Changing a minibinder against a TetR/AcrR family regulator

The target is a TetR/AcrR family transcriptional regulator from Atopobiaceae.

Target sequence: MNRTIISAQALRLFQERGYENVTVQDICDACEITKPTFYRYVPSKEELVLEVYDDITIRLSQRLLAVAGSGNYWEQLVTCFDTLYQESSKLGAGLFSQAMIANLQEDRHTFDMRPYLTEVAVDIIRRAQEAGQVRNLAPAERLYEAASHMFSGYELLWCIRRGATSWREDLLASLEAIFEVPEEWRVR

Starting binder: MTEKERKEMKKIFKKIEKLLEKFLEENPGEAENVIDYLEDIVKEYLETGDSSDVKFFLKLLESIFE

Co-folded model of the target and the binder:
């Protein structure tokens, strides 16, 4: 038994039942270990959540490769934000809140984007500008930053409201407004 | 094309080959779309000398694995 096996079982349970409905004992039962053994590998249930974001960024990169050939760079940008939205929804507001709280107490870099992925996102914005799919010609790095901070604002409010809000459509409309996207390029 | 440019593109295609093989092992259902896209951008590169799409394709692969 090792931490990787414990983390995989815990995340499966969190996704199936929701974070607040999964106890340390539930995780121990699934792993066929005792609570003392669990705590030898993992300081807390919270610590298991902080490992999630790297998996999300890998899945995002894979999704981007799958749609890269379309020539619709706006669609690629929407894929970025929609993937993050979907992964947040799978994680659930309770679990996402725990990761957020941990990072407010001490920056654990849980939400830092990989440098290559940031470069890809900025490059997609630049290509969308060149193709007339994004009419806002502010520097692509600025647009990336604005969109990223706006997305974080939606996530924060969703966490504050304990997952009771639906915000995908509002997010897409806000992105269209920030980037000034012609109607013919919009995706839903 | 300069010797420097030719050497650079050789390195790029070699890295694409390595990372693409790994991607397709892990994502077999994506093979047709990704290979079709690569074929299109390589054809354009050979016809025009414009390497920008080939370099972008490499960036996407790198964002997955590096």

Nothing here is measured in a lab: every structure and every effect on binding is a computed prediction.

Trial 1. In this binder, F56→H + K59→E is predicted to reduce binding. Both changes lie in the binder's third helix, where one makes a hydrophobic ring more polar and the other reverses a charge. Neither version settles reliably on the target, so contacts cannot explain the loss. The starting binder remains the parent sequence, the best so far and the base for the next trial.

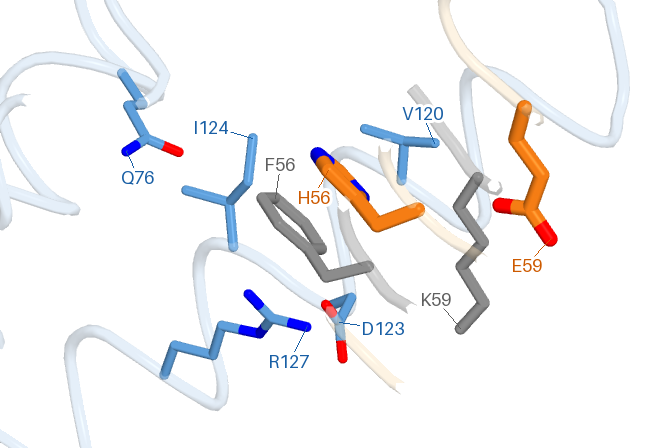
Binder changes F56→H + K59→E near target V120, D123, I124 and R127, with old side chains in gray, new ones in orange and target residues in blue. In every panel, a dashed line is a polar contact in that particular model; the text goes by what most predictions agree on, which may be fewer bonds.

Trial 2. The predicted consequence of F23→L + F56→L + L61→M + I64→L is weakened binding. Position 23 is in the first helix and the rest are in the third. All stay hydrophobic, although two aromatic rings go. Reshuffling these nonpolar shapes yields no dependable binding mode, and the parent sequence stays.

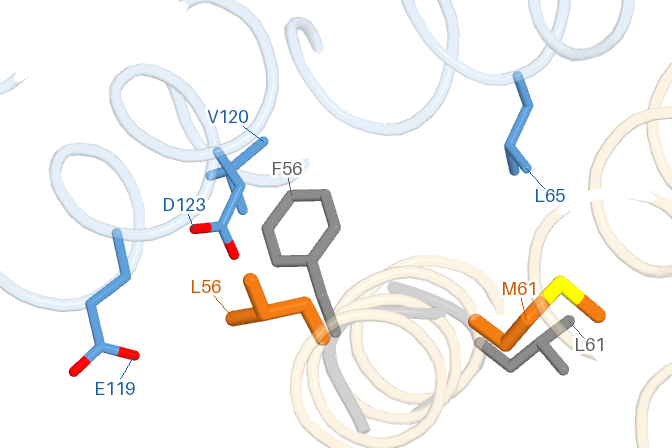
F56→L + L61→M with target L65, E119, V120 and D123, the old binder overlaid on the new pose.

Trial 3. Following D53→G + E62→D, modelled binding to the target is reduced. The third helix loses one acidic side chain and has another shortened. Glycine and aspartate generally favor helices less than the residues they replace, a possible cost, but the binder's placement is too uncertain to tell. The pair is dropped.

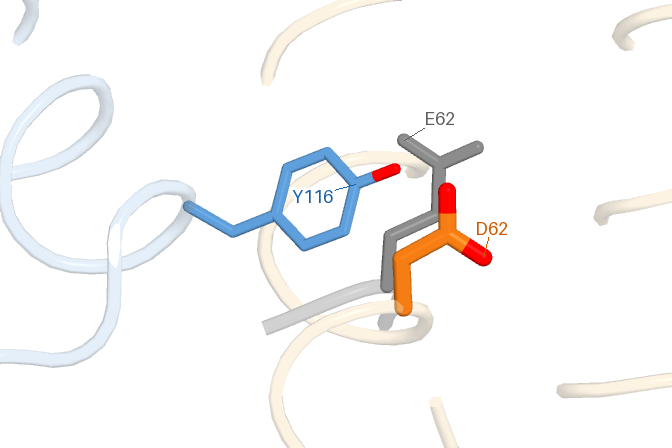
E62→D shown with target Y116.

Trial 4. With F56→W + L61→F, the design is likely a poorer binder than the parent sequence. Both changes add aromatic bulk to the third helix. Larger rings can bury more surface where there is room, but no well-defined interface emerges, and neither is kept.

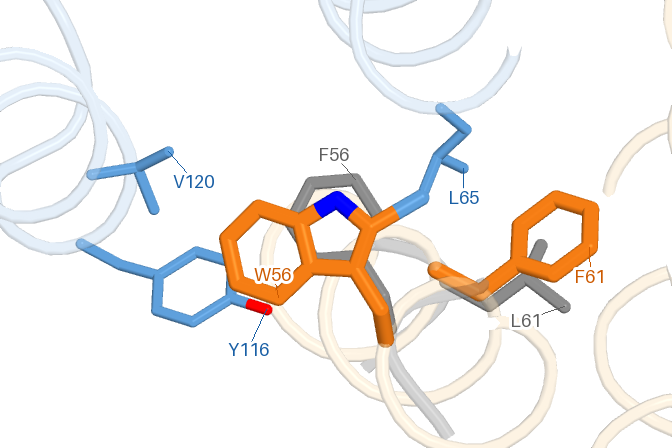
F56→W + L61→F with target L65, Y116 and V120, the old binder superposed on the new pose.

Trial 5. Given F57→Y + E62→G, the predicted binding of this binder drops. In the third helix, one ring gains a hydroxyl and a glutamate gives way to flexible glycine. Without a trustworthy arrangement of the two proteins, the cause stays open. The parent sequence stands.

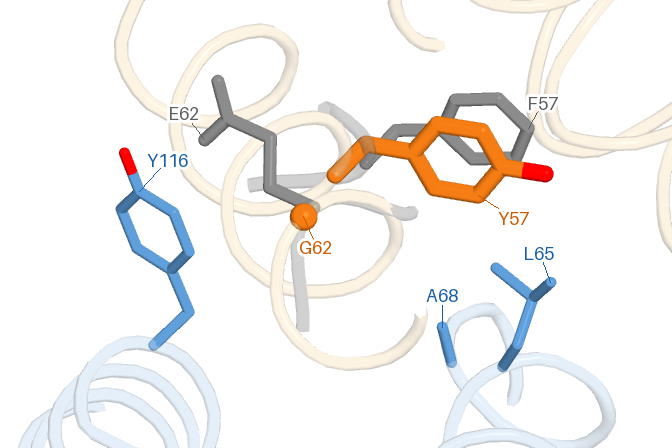
F57→Y + E62→G shown with target L65, A68 and Y116.

Trial 6. F23→L + D53→G likely makes the binder looser than the parent sequence. These changes, trimming side chains in the first and third helices, have each appeared with other partners. Together they still leave the docking unresolved, and both are discarded.

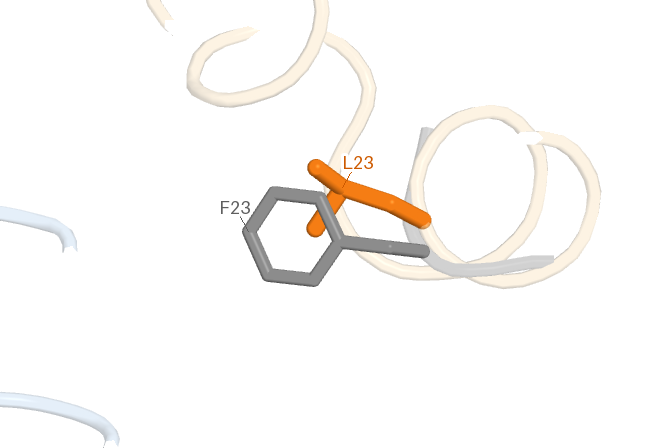
F23→L, with the old binder overlaid on the new pose and no target residue near enough to draw.

Trial 7. In this binder, F23→D + S63→N is expected to reduce binding. A charge replaces a hydrophobic ring in the first helix, and a small polar residue grows in the third. There are again no reliable contacts to interpret, so the starting binder carries on.

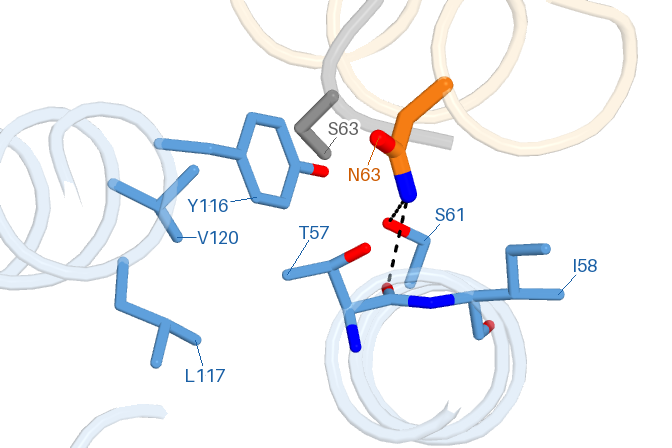
S63→N shown with target S61, Y116, L117 and V120.

Trial 8. The computed consequence of K7→E + D40→R is greatly strengthened binding. The binder now takes up a well-defined position. R40, in its second helix, hydrogen bonds to the backbone of G69 in a target loop, while E7, in the first helix, makes no lasting contact. Arginine is long and can donate hydrogen bonds to a backbone carbonyl, which aspartate normally cannot. That makes R40 the more plausible cause, although neither change is tested alone. Both enter the parent sequence.

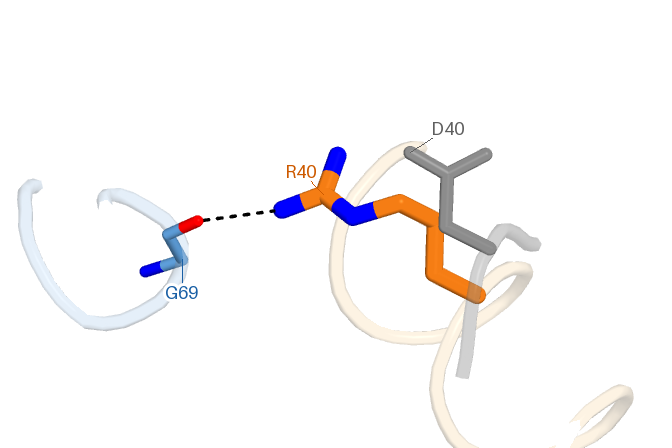
D40→R shown with target G69.

Trial 9. Following L60→I + E62→M, predicted binding is enhanced. In the third helix, L60 rests against target L64, L65 and V120, and I60 keeps L65 and V120 while giving up L64. M62 lies against target Y116, as E62 did, and its uncharged, flexible chain may suit the aromatic ring better. Nearby, binder K59 gains a salt bridge to target E119, and binder E66 loses its packing on Y116. The credit cannot be divided, and both changes are carried forward.

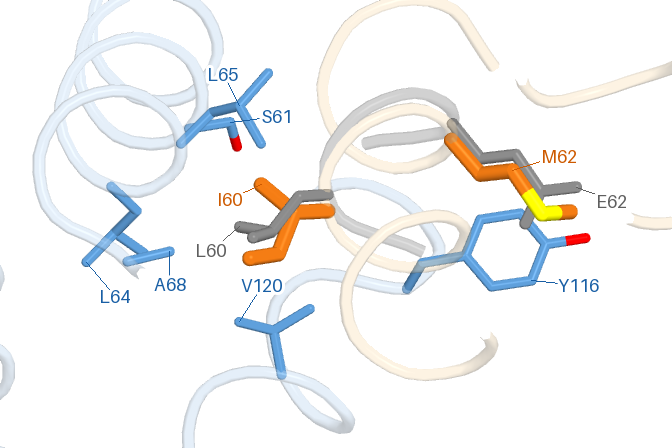
L60→I + E62→M shown with target L64, L65, Y116 and V120.

Trial 10. With S52→E + F56→E, the design is likely a much poorer binder than the parent sequence. In the third helix, S52 only grazes target R127, but F56 lies across target D123, I124 and R127. After the changes, the binder has no dependable position. Glutamate might seem a good partner for R127, yet at 56 it removes a broad nonpolar face and puts negative charge near D123, which probably costs more. The pair is rejected.

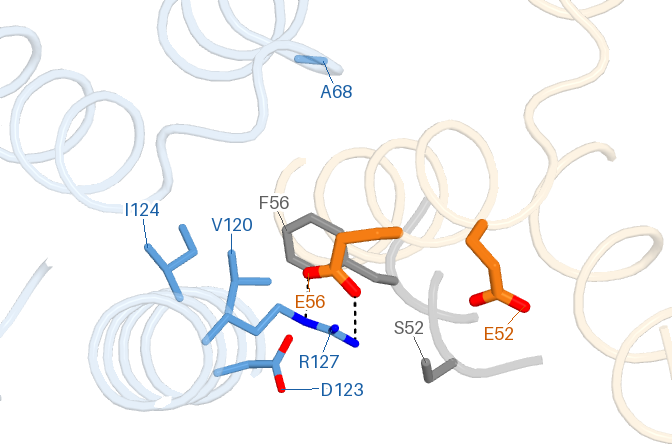
S52→E + F56→E shown with target V120, D123, I124 and R127.

Trial 11. Given E26→S + I60→F, modelled binding drops sharply. E26, in the first helix, only brushes target Q62, whereas I60 nestles against target L65 and V120. The variant no longer docks convincingly. Since leucine and isoleucine both fit at 60, a reasonable inference is that a rigid ring is too bulky there. The parent sequence is unchanged.

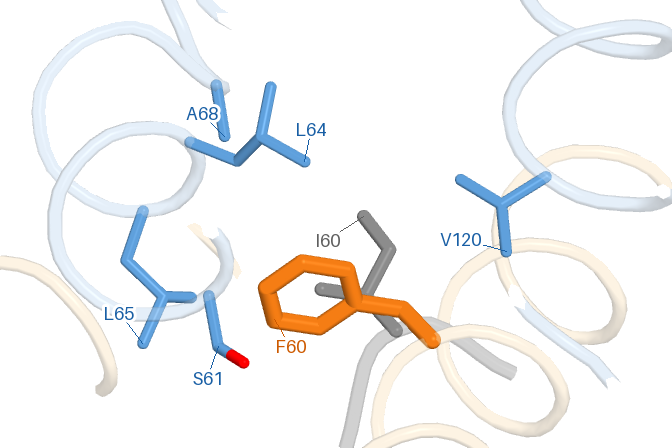
I60→F shown with target S61, L64, L65 and V120.

Trial 12. Y37→F + L61→F likely makes the binder far looser than the parent sequence. In the second helix, F37 covers target A68 and G69 just as Y37 does. In the third, L61 sits against target L65, but F61 hardly reaches it. Binder F23, V34 and K59 also lose their packing on target Q62, L65 and V120, respectively. The larger residue at 61 may disturb how the helices sit around L65, though the missing hydroxyl at 37 could also matter. Neither change is kept.

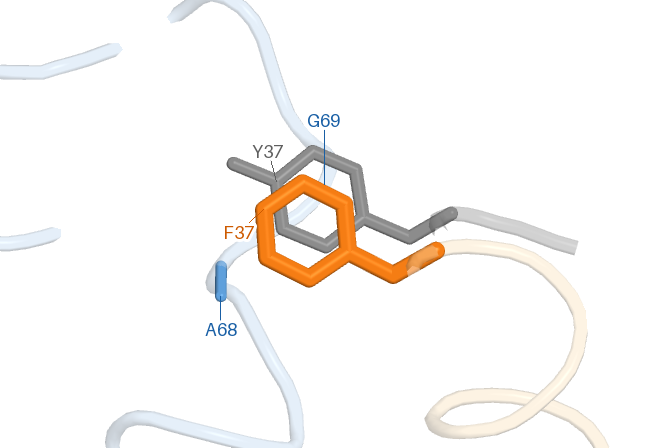
Y37→F shown with target A68 and G69.

Trial 13. In this binder, F23→H + N27→S + Y37→L + K59→Y is predicted to reduce binding severely. In the parent sequence, F23 touches target Q62 and L65, the loop residue N27 skims Q62, and Y37 covers A68 and G69. K59 lays its chain along target Y116, E119 and V120 and forms salt bridges with E119 and D123. The variant has no clear binding mode. Lost charge pairing and reduced hydrophobic cover are both plausible causes, and the whole set is dropped.

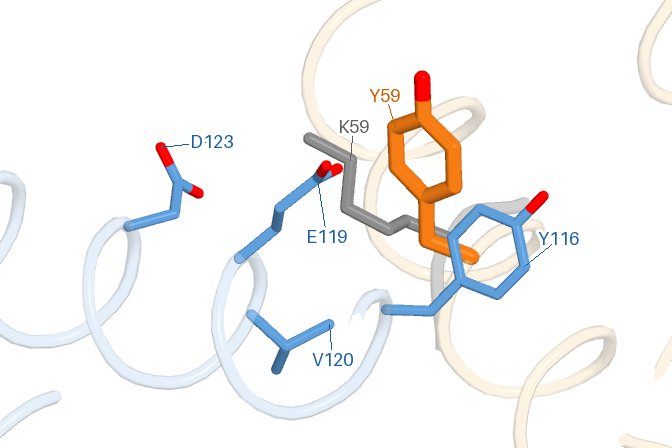
K59→Y shown with target Y116, E119, V120 and D123.

Trial 14. The expected consequence of F56→D + M62→W is greatly weakened binding. F56 had covered target D123, I124 and R127, and M62 had leaned on Y116, but the variant's placement is uncertain. As in trial 10, an acid at 56 accompanies a large loss, suggesting that this spot needs nonpolar surface. Tryptophan's own effect at 62 cannot be separated out. The parent sequence stays.

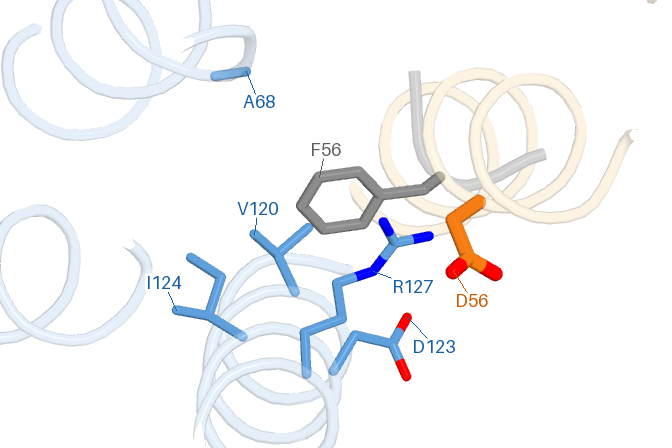
F56→D with target V120, D123, I124 and R127, the variant overlaid on the earlier design's pose.

Trial 15. Following R40→Q + I64→L, computed binding is much reduced. The shorter Q40 merely grazes target G69, losing the hydrogen bond that R40 makes. I64 packs against target S61 and Q62 and bonds through its backbone to R114, whereas L64 keeps only S61. Binder F23, V34 and K59 lose packing on target Q62, L65 and Y116, respectively. New hydrogen bonds from binder N27 to target Q62 and from Y37 to the backbone of target A68 apparently cannot compensate, nor can binder E66 settling against R114. Both changes are discarded.

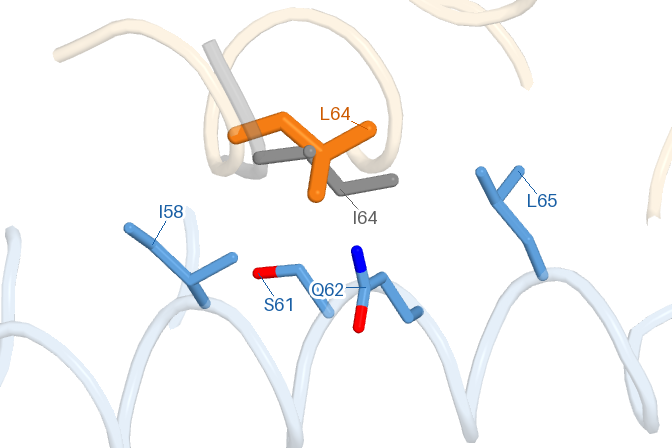
I64→L shown with target I58, S61, Q62 and L65.

Trial 16. With S63→N + E66→Y, the design is likely a far poorer binder than the parent sequence. S63 hydrogen bonds to target S61, bonds through its backbone to R114, and touches Y116 and L117. N63 loses the R114 bond but keeps the rest, adding packing on S61 and R114 and a bond to the L117 backbone. At the binder's tail, Y66 lies against Y116, which E66 only brushed, and binder Y37 gains a bond to the backbone of target A68. However, K59 loses its packing on Y116 and V120 and its salt bridge to E119. The larger side chains may gain local contacts by displacing the third helix. The pair is not kept.

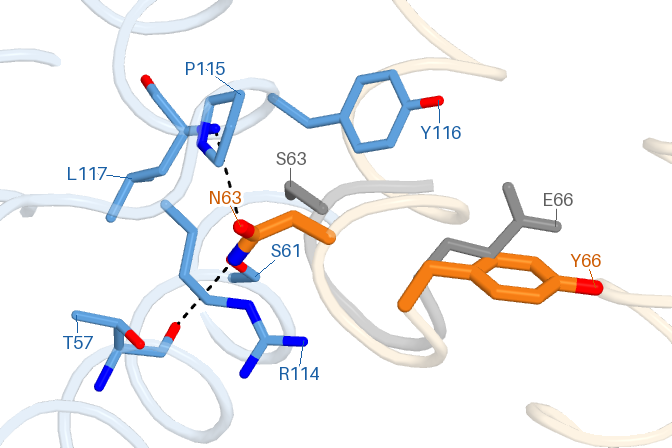
S63→N + E66→Y shown with target S61, R114, Y116 and L117.

Trial 17. Given R40→S + D53→W + S63→Y + I64→N, predicted binding drops steeply. The changes replace the arginine that reaches target G69, the aspartate paired with R127, the serine bonded to S61 and the isoleucine against S61 and Q62. No reliable interface remains. Serine is probably too short at 40 and tyrosine too large at 63, but no single change can be blamed. The parent sequence stands.

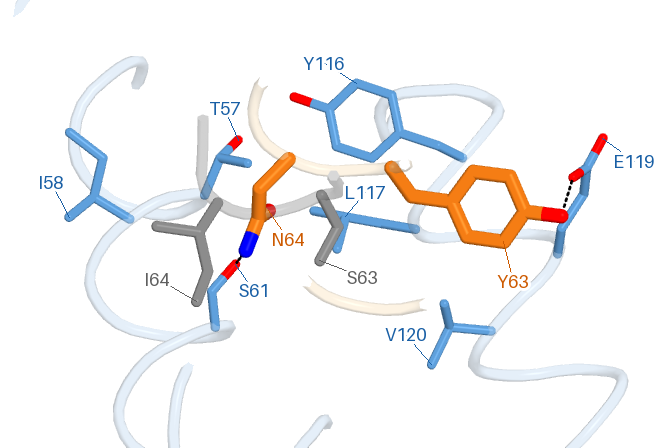
S63→Y + I64→N shown with target I58, S61, Y116 and L117.

Trial 18. N33→K + L38→Y + F65→Y + E66→A likely makes the binder tighter than the parent sequence. In the second helix, position 33 still only skims target A66, and 38 still has no lasting target contact. Binder Y65, like F65, just grazes R114. The clearest difference is at the tail: E66 brushed target R114, P115 and Y116, while binder A66 bonds through its backbone to R114 and packs against Y116. A small side chain may let the tail sit closer, though this change is not isolated. K59 loses its salt bridge to E119, so that pairing appears dispensable. All four changes are kept.

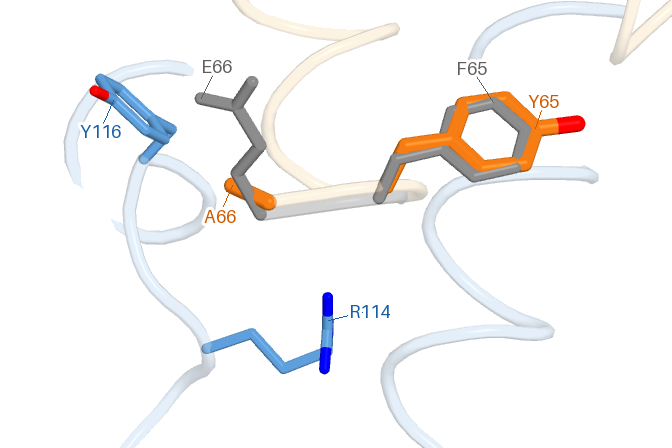
F65→Y + E66→A shown with target R114 and Y116.

The best design overall combines K7→E + N33→K + L38→Y + D40→R + L60→I + E62→M + F65→Y + E66→A. It has a confidently modelled interface and is predicted to bind far better than the starting binder.

Final binder: MTEKEREEMKKIFKKIEKLLEKFLEENPGEAEKVIDYYERIVKEYLETGDSSDVKFFLKILMSIYA

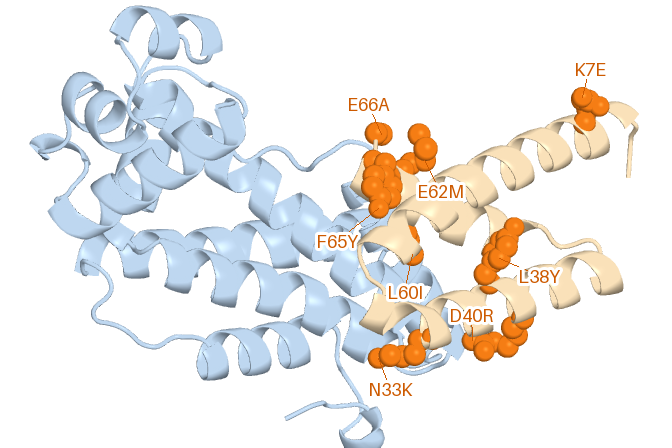
The whole final complex, with the target in pale blue, the binder in pale orange and side chains that differ from the start as orange spheres.

For this target, the predictions favor a hydrophobic center with polar anchors around it. Binder F23, V34, F57, I60 and L61 gather around target L65, with I60 also reaching V120. F56 covers target D123, I124 and R127, Y37 covers A68 and G69, and I64 fits against S61 and Q62. At the edges, the favored residues are a long hydrogen bond donor, R40, for the target's G69 backbone, an acid at 53 for R127, and a lysine at 59 for D123. Near target Y116, they are methionine at 62 and small residues at 63 and 66, with the binder's backbone at 63, 64 and 66 bonding to R114.

The predictions disfavor acids at 56, aromatic rings at 60 and 61, shorter side chains at 40 and larger ones at 63. Even leucine for isoleucine at 64 warrants caution. Because every trial combines changes, these preferences are inferences, but they point toward side chains that fit without disturbing the contacts of their neighbors.